# Editing an antibody Fv against a Devosia glyoxalase

The target was glyoxalase from Devosia ginsengisoli, possibly a single domain of it.

Target sequence: MQTSSLYPLIQVGDVEATARFYETTLGFTRIFSSDWYVQLRAASEHPFEIALIDQDHDSIPEPARGPSRNVILSFYVEDAAAEYARLSDGALAIAQPLRDEVFGQRHFIAADPNGILLDIITPIEPDPEWLAANSA

Starting Fv, with each chain numbered sequentially: VH: QVQLVQSGAEVKKPGASVKVSCKASGYSYTVDLINWVRQAPGQGLEWMGNIHTEFGNTNYNEKFKNRVTMTRDTSTSTVYMELSSLRSEDTAVYYCARQFVYEFDYWGQGTLVTVSS VL: DIVMTQSPDSLAVSLGERATINCKSSQSLATEYNNNNFLTWYQQKPGQPPKLLIYWASSRASGVPDRFSGSGSGTDFTLTISSLQAEDVAVYYCQNIKKIPFTFGGGTKVEIK

Backbone model:
């Protein structure tokens, strides 16, 4: 299957409010907008996109309607510590404070208004002891 | 129809503690911050802190220096604010408010706490 | 802490006339990405909790009449009631929602002249 584009479509309770959250908090821009659907592009030189749909819209098969859950959007950023300093004392819900992982991530985890997790990651050198134990 | 219903008025002596409840109803399951705001008689609004209803994380206004504790009971959709070592200056109406995205869109009716000797 | 300063403390306006309330913040409330600002306006009538009027400095909350508008950016914000009605008699508060503590302005009491 040759694919020309790929993006997650997230089912939400309030498309407009969620879109404004991503625009205001994470620097996304709208590339298409309607009363039940918004397409957003990330602040990136690459065309990374997400889309938001009204969780009750008729285009969703009826058994599958409802809020999207148990999803993590992972963002590799230049300086996760700087983003944490900028965002952590504001209105953004922080699920996990900034920390370093032995497997090579400096990150924190936030939540969007719908409970979708936002993992903000800067790669770091893995712990040498961990790397030795997991490369043998 | 979102509603936040708070516990009734309280009269306390200085040095006591008070625990105010805030029960949420009428909205779909979402990730919410519940904020506490107080208003002394004839005065303005003062933010005390918030609690995340699902994760339990709290942020407190430093002014309240370990006198405030916020907790939640997810089974009853209720949050609690406890203020200890009460002073006469703590006489106020205490509000809970839901934070959706960034705005406080729904407020409880308020709970009057009177601290008198 | 971000200090929020409202002016005037009280304002008397004839019915149908314009009421203008100013709010200044000690630090910029601007976002880095768009025109939105982390500034909220509330209306409070005697014996009632505050009611959300304006969020992100200029967006009207659901059910708020068109006569209410918010403007401004950075550190300077304005709430305007284009044609004052009797039911608009209240105290109005601005609030910082950029950084904790989420501080409020001192309030502006609006009365009929």
């Amino acid at each position: 299957m040759q694919t020309s584009s790929l993006y997650p479509l997230i089912q939400v309770g309030d498309v407009e409010a969620t879109a404004r959250f991503y625009e205001t908090t994470l620097g996304f821009t709208r590339i298409f907008s309607s009363d039940w659907y918004v397409q957003l592009r990330a602040a990136s030189e690459h065309p990374f996109e997400i889309a938001l749909i009204d969780q009750d819209h008729d285009s969703i098969p009826e058994p599958a309607r409802g809020p999207s859950r148990n999803v993590i959007l992972s963002f590799y950023v230049e300086d996760a510590a700087a983003e944490y300093a900028r965002l952590s004392d504001g209105a953004l819900a922080i699920a996990q404070p900034l920390r370093d992982e032995v497997f090579g991530q400096r990150h924190f985890i936030a939540a969007d208004p719908n409970g979708i997790l936002l993992d903000i990651i800067t790669p770091i050198e893995p712990d040498p002891e961990w790397l030795a134990a997991n490369s043998a | 129809q979102v509603q936040l219903v708070q516990s009734g008025a309280e009269v306390k002596k200085p040095g006591a503690s008070v625990k105010v409840s805030c029960k949420a109803s009428g909205y779909s399951y979402t990730v919410d911050l519940i904020n506490w705001v107080r208003q002394a008689p004839g005065q303005g609004l003062e933010w005390m802190g918030n609690i995340h209803t699902e994760f339990g994380n709290t942020n407190y206004n430093e002014k309240f220096k370990n006198r405030v504790t916020m907790t939640r009971d997810t089974s009853t959709s209720t949050v609690y604010m406890e203020l200890s070592s009460l002073r006469s200056e703590d006489t106020a109406v205490y509000y809970c408010a839901r934070q959706f995205v960034y705005e406080f869109d729904y407020w409880g009716q308020g709970t009057l706490v009177t601290v008198s000797s | 802490d971000i200090v929020m300063t409202q002016s005037p403390d009280s304002l008397a306006v004839s019915l149908g006339e314009r009421a203008t309330i100013n709010c200044k913040s000690s630090q910029s409330l601007a976002t880095e990405y768009n025109n939105n600002n982390f500034l909220t306006w509330y209306q409070q009538k005697p014996g009632q909790p505050p009611k959300l009027l304006i969020y992100w400095a200029s967006s009207r909350a659901s059910g708020v009449p068109d006569r209410f508008s918010g403007s401004g950016s950075g550190t300077d914000f304005t709430l305007t009631i284009s044609s004052l009605q009797a039911e608009d008699v209240a105290v109005y508060y601005c609030q910082n929602i950029k950084k904790i503590p989420f501080t409020f302005g001192g309030g502006t009491k609006v009365e009929i002249k």

Every structure and every judgment about binding here came from computation, not from experiment.

## Heavy CDR-H2

Trial 1 made the edit heavy N57->T, at a position where the asparagine only grazed target I94. The variant outperformed the starting design in silico and became the parent. Threonine grazed I94 just as lightly, while elsewhere the hydrogen bond to target R20 passed from light S59 to light Y55. The local contacts did not explain the gain.

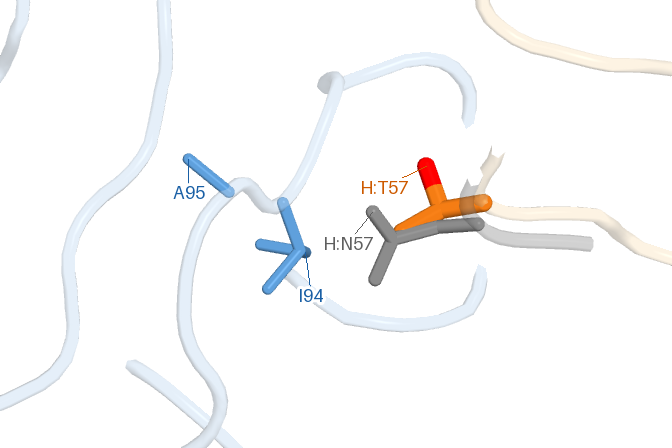
Heavy N57->T near target I94 and A95, with the old side chain in gray, the new one in orange and target residues in blue. Dashes in these pictures mark polar contacts in a single prediction; the description keeps to bonds found in a majority of the models.

## Heavy CDR-H3 and the nearby light framework

Trial 2 combined heavy Y102->R with light Y55->R. Heavy Y102 had rested against target T24 and A91 and hydrogen-bonded to target T25, while light Y55, a framework residue, had leaned on target R20 and hydrogen-bonded to it. The predicted effect was negative, and the parent was kept.

Heavy R102 stayed against A91 and formed a salt bridge with target D89, but it gave up T24 and T25. Light R55 held no lasting contact, plausibly because it put a positive charge near target R20. New hydrogen bonds from heavy N50 to the target G90 backbone and from light S59 to R20 evidently did not compensate. This trial could not divide the blame between the edits.

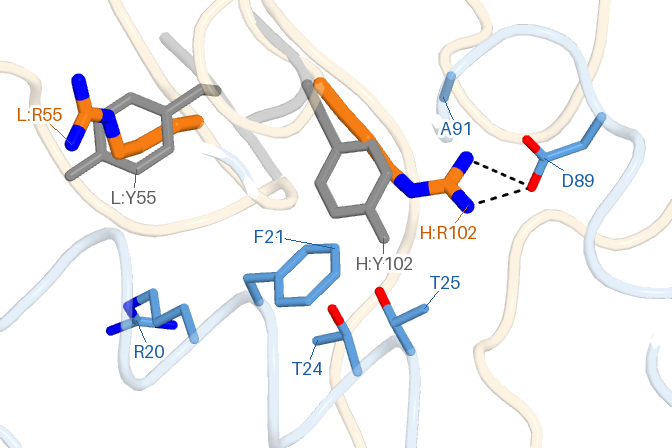
Heavy Y102->R and light Y55->R, shown with target R20, F21, T24, T25, D89 and A91.

In trial 3, heavy F100->S replaced a ring that lay against target D14, A17 and P113. The variant performed about as well as the parent in silico and was not carried forward. Serine merely brushed P113, and the light Y55 hydrogen bond to target R20 disappeared. Since so much contact could go at no clear cost, the ring probably contributed less than its size suggested.

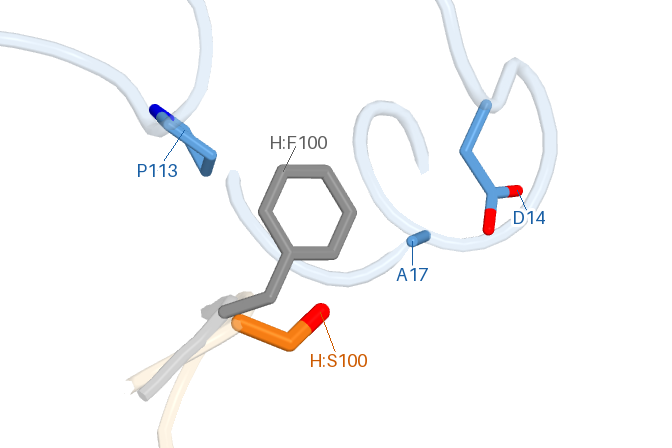
Heavy F100->S beside target D14, A17 and P113.

## Light CDR-L1 at target R86

Trial 4 tested light E32->N. The glutamate had lain along target R86, a helix residue, and formed a salt bridge with it. This variant underperformed the parent by a wide margin in silico and was dropped. The complex could not be modelled with confidence, so there were no new contacts to interpret. Asparagine is both shorter and uncharged and may have offered the arginine too little, but the result did not establish which property mattered.

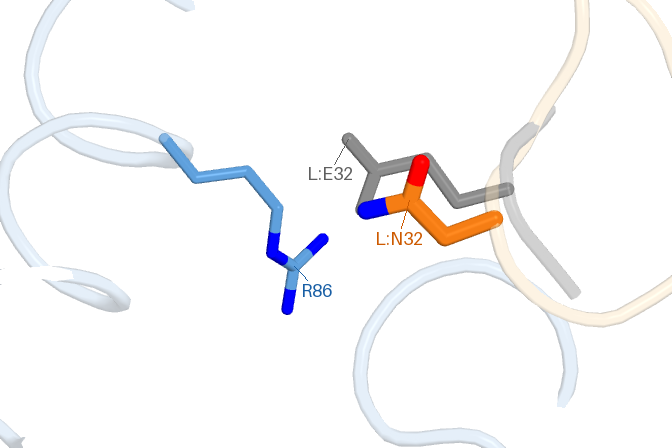
Light E32->N and target R86.

Trial 5 revisited that glutamate and its salt bridge to target R86 with light E32->D. The predicted effect was neutral, leaving the parent in place. Aspartate kept the salt bridge, though not the packing along the arginine. Elsewhere, heavy Y102 gained contact with target F21, and light S59 replaced light Y55 at target R20. The retained charge pairing was probably enough to make the shorter side chain acceptable.

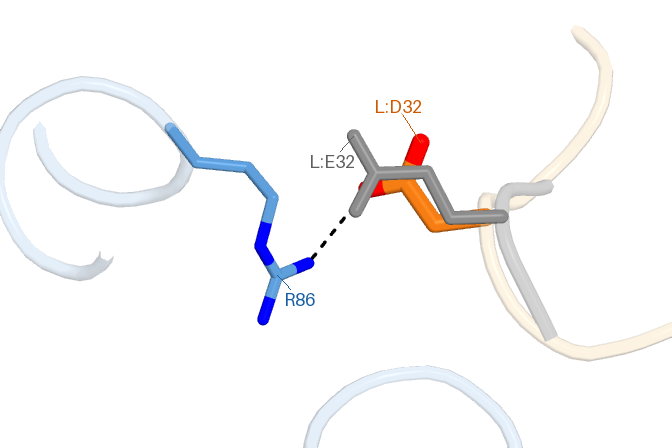
Light E32->D and target R86.

## Light CDR-L3 and the target loop around D89

The edit in trial 6 was light I100->R. The isoleucine had sat against target D89, and the two residues shared a backbone-to-backbone hydrogen bond. In silico the variant outperformed the parent, and it took over that role.

Arginine preserved both interactions and added hydrogen bonds to the backbone of target S88 and G90. Heavy Y102 also gained contact with target F21, light N36 hydrogen-bonded to target T24, and light S59 took over target R20 from light Y55. The likely benefit was that a long hydrogen-bond donor could reach backbone carbonyls where a target helix gives way to a loop, something isoleucine's side chain cannot exploit. No salt bridge with D89 appeared in the model.

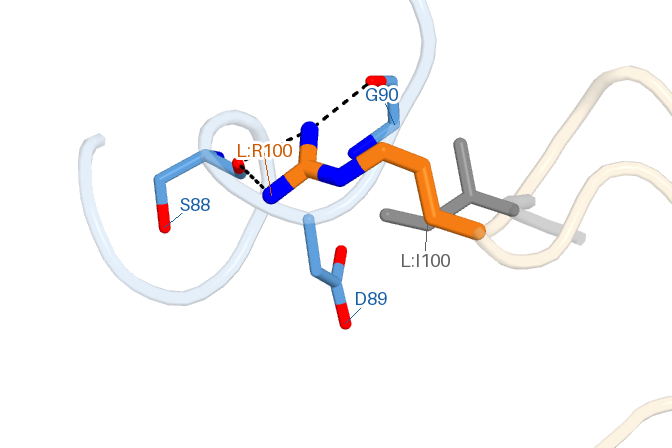
Light I100->R with target S88, D89 and G90.

## Heavy position 102, between helix and loop

Trial 7 applied heavy Y102->R by itself. In this parent, the tyrosine contacted target F21 and A91 and hydrogen-bonded to target T25. The predicted effect was strongly negative, and the edit was discarded. No reliable binding arrangement emerged. A flexible, charged side chain was presumably a poor substitute for a ring in this partly hydrophobic spot. The result also suggested that this edit had contributed to the loss in trial 2, although the parents differed.

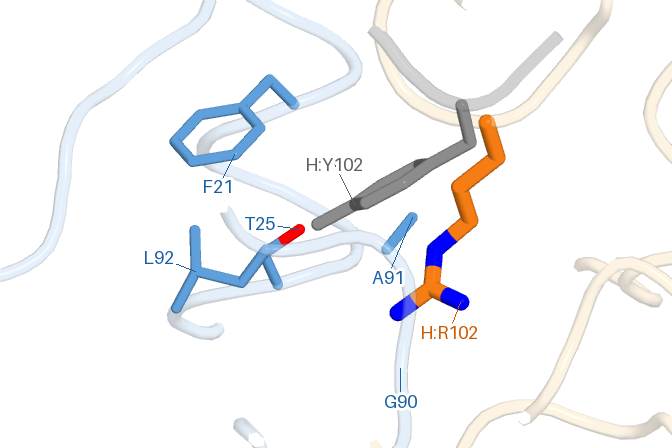
Heavy Y102->R among target F21, T25, G90, A91 and L92.

Trial 8 used heavy Y102->W, exchanging the ring that touched target F21, A91 and T25 for a larger one. It underperformed in silico, so tyrosine stayed. Tryptophan lay against target F21, T24 and A91 but made no hydrogen bond to T25. Light N36 also lost its hydrogen bond to T24, and heavy V31 lost contact with target N114. Aromatic bulk alone seemed insufficient, perhaps because the site also favored tyrosine's dimensions and hydroxyl.

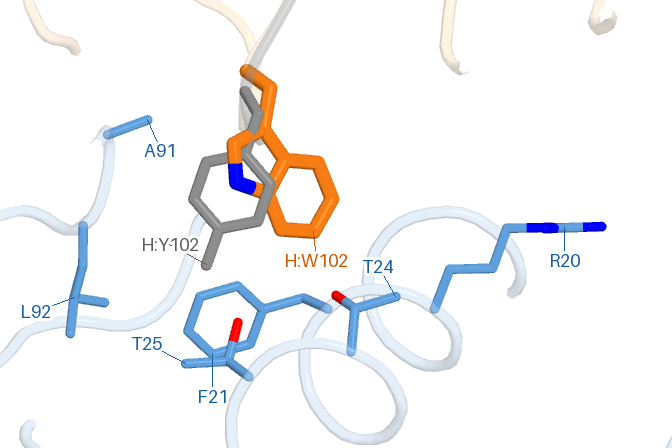
Heavy Y102->W among target R20, F21, T24, T25, A91 and L92.

## Light CDR-L1 between target T24 and R86

Trial 9 paired light T31->V with light E32->L. The threonine had rested on target T24, and the glutamate had both packed against target R86 and formed a salt bridge with it. Together the edits had a positive predicted effect, and both went into the parent.

Valine made only slight contact with T24, while leucine lay along R86 with no charge pairing. Light Y33 lost its contacts with R86 and picked up T24, heavy Y102 reached target L92, and light Y55 regained its hydrogen bond to target R20. Heavy V101 lost contact with target P113.

Neither edit could be credited alone, but the salt bridge was dispensable in this combination. Arginine has a hydrocarbon stem as well as a charged tip. One reading of all the variants at light 32 was that either an acid or a nonpolar partner suited R86, and asparagine was neither.

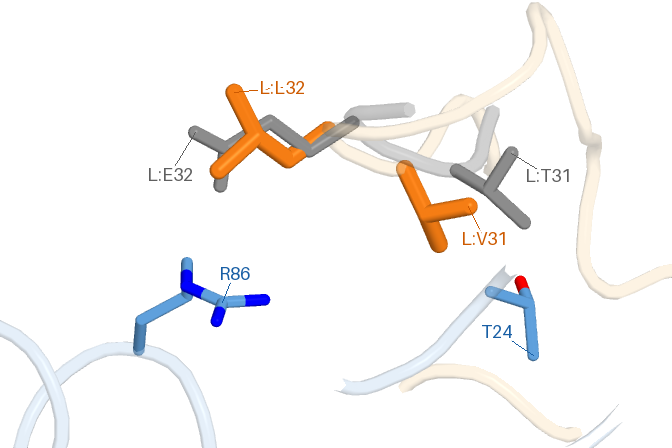
Light T31->V and light E32->L with target T24 and R86.

## Heavy CDR-H3 at target A91 and P113

Trial 10 introduced heavy Q99->L, where the glutamine had hydrogen-bonded to the backbone of target A91. The variant outperformed the parent in silico and replaced it. Leucine made nonpolar contact with A91 instead. Heavy V101 recovered its contact with target P113, while heavy Y102 lost target L92. A polar side chain must shed water to form an interface hydrogen bond, so covering the alanine with leucine may have been the better trade.

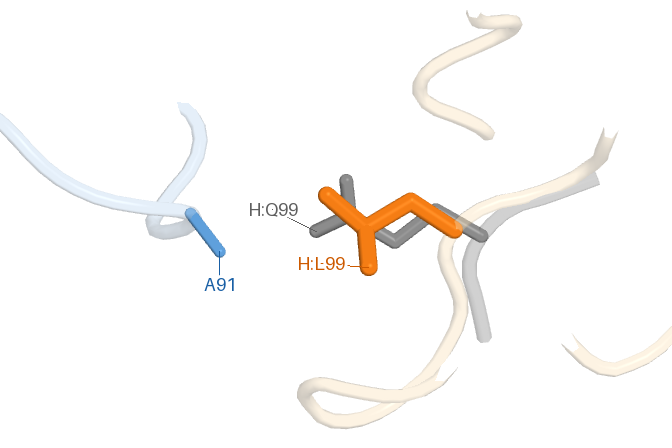
Heavy Q99->L against target A91.

In trial 11, heavy F100->Y added a hydroxyl to the ring that contacted target A17 and P113. The predicted effect was negligible, and phenylalanine was retained. Tyrosine touched the same residues and found no hydrogen-bond partner on the target. Taken with the serine result, this suggested a tolerant position.

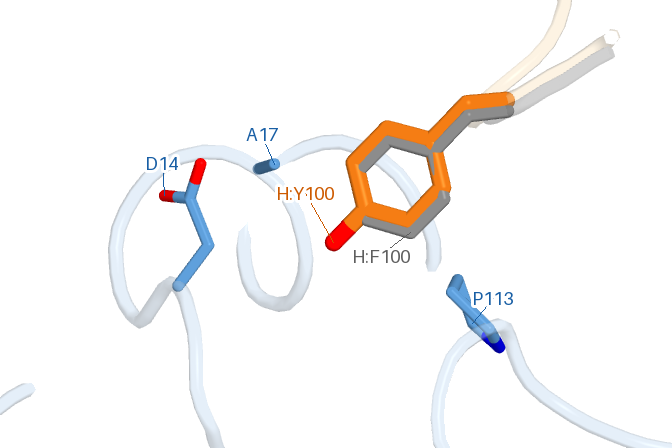
Heavy F100->Y beside target D14, A17 and P113.

## Heavy CDR-H1

Trial 12 made the edit heavy S28->T at a residue with no persistent target contact. The variant was level with the parent in silico and was not adopted. Threonine did not engage the target either, so the extra methyl group probably had nothing to act on.

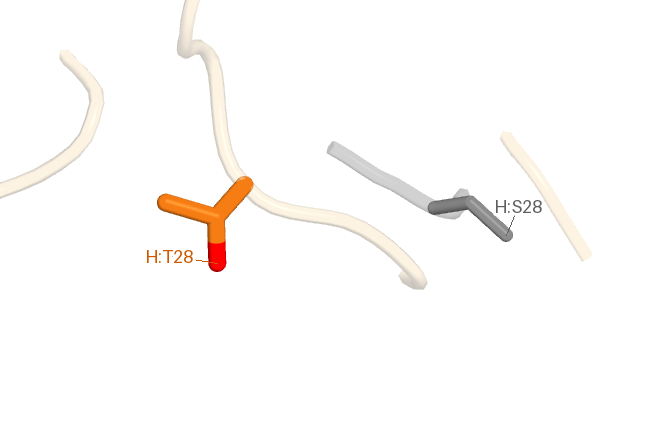
Heavy S28->T, with the old binder overlaid on the new pose and no target residue near enough to draw.

Trial 13 tried heavy Y29->D, replacing a tyrosine that just skimmed target R69. There was no clear predicted effect, and the parent stood. Aspartate hydrogen-bonded to target Q55 and lay against target P67. These contacts were outside the main site and may have been too exposed to add much.

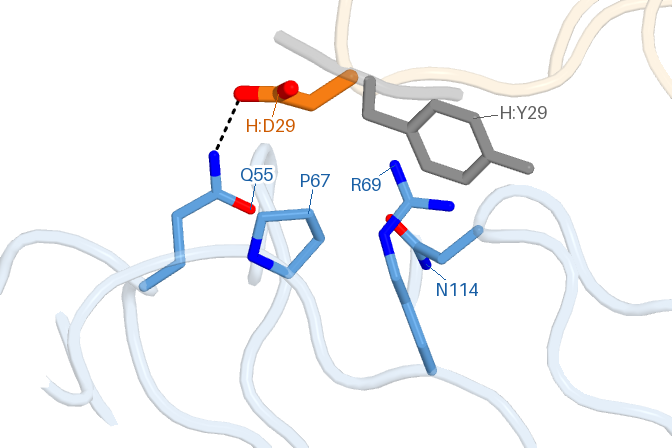
Heavy Y29->D with target Q55, P67, R69 and N114.

For trial 14, heavy Y29->M replaced the same tyrosine, with its faint contact to target R69. Methionine roughly matched the parent in silico and was set aside. It formed no consistent contact with the target. With aromatic, acidic and aliphatic side chains all faring alike, the position appeared to matter little.

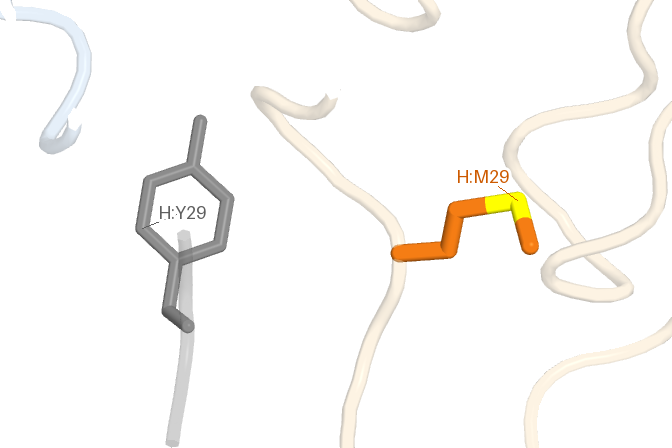
Heavy Y29->M, with the old binder overlaid on the new pose and no target residue within drawing range.

## Heavy CDR-H3 against the target helix

Trial 15 tested heavy V101->K. The valine had nestled among target A17, F21 and P113. The variant underperformed badly in silico and was rejected. Lysine kept only the A17 contact. Its neighbors suffered too, as heavy F100 lost A17 and both heavy Y102 and light W56 lost target T24. A long, charged side chain probably could not settle into this hydrophobic patch and disturbed the packing around it.

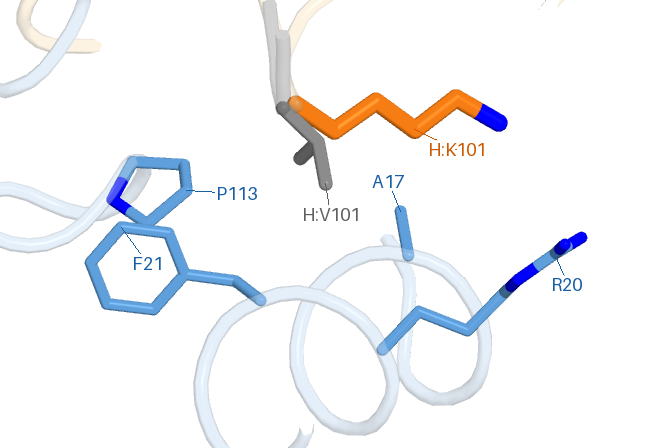
Heavy V101->K with target A17, R20, F21 and P113.

Trial 16 made the edit heavy Y102->T, at the tyrosine that contacted target F21, T24 and A91 and hydrogen-bonded to target T25. The predicted effect was negative, and the parent was unchanged. Threonine had no stable contact with the target, and light N36 lost its hydrogen bond to T24. Although it has a hydroxyl, threonine was likely too short to span the gap that tyrosine filled.

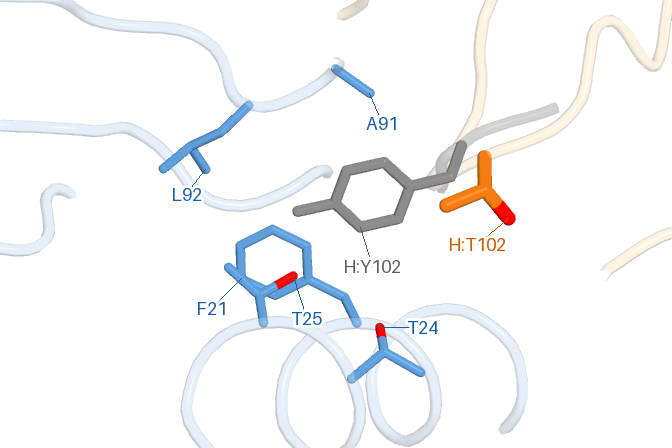
Heavy Y102->T among target F21, T24, T25, A91 and L92.

## What this target wants from a binder

The best design was the parent from trial 10, carrying heavy N57->T and Q99->L with light T31->V, E32->L and I100->R. It far outperformed the starting design in silico, and its interface was predicted with confidence.

Final sequence: VH: QVQLVQSGAEVKKPGASVKVSCKASGYSYTVDLINWVRQAPGQGLEWMGNIHTEFGTTNYNEKFKNRVTMTRDTSTSTVYMELSSLRSEDTAVYYCARLFVYEFDYWGQGTLVTVSS VL: DIVMTQSPDSLAVSLGERATINCKSSQSLAVLYNNNNFLTWYQQKPGQPPKLLIYWASSRASGVPDRFSGSGSGTDFTLTISSLQAEDVAVYYCQNIKKRPFTFGGGTKVEIK

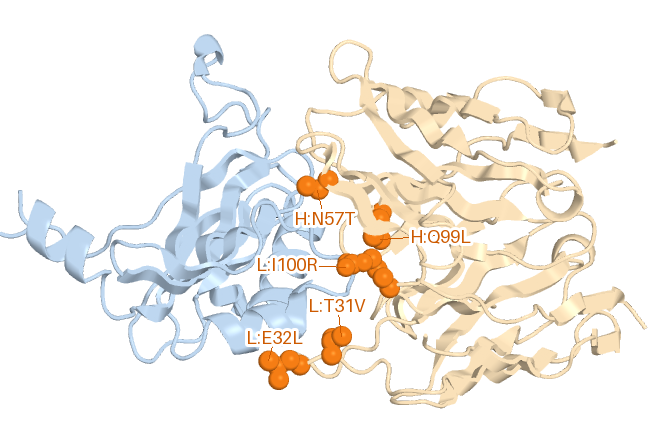
The whole final complex, with the target in pale blue, the binder in pale orange and the side chains that differ from the start as orange spheres.

The predictions favored a closely fitted, mostly nonpolar CDR-H3 between the target helix around F21 and the loop around A91. That meant leucine at heavy 99 against target A91, a compact hydrophobic residue at heavy 101 against target A17, F21 and P113, and tyrosine at heavy 102, whose ring filled the gap while its hydroxyl could reach target T25.

On the light chain, they favored arginine at 100 for hydrogen bonds to the backbone around target D89. Facing target R86, light 32 tolerated either acid, and leucine there did better when paired with valine at light 31. The modelled interface also included heavy F55 against target A95, A111 and L117, light Y33 along target T24 to G27, light Y55 and W56 at target R20, and light F102 at target G90 and A91, though none of these was edited on its own.

Heavy 28, 29 and 100 offered little to gain with the residues tried. The predictions argued against lysine at heavy 101, against arginine, tryptophan or threonine at heavy 102, and against asparagine at light 32.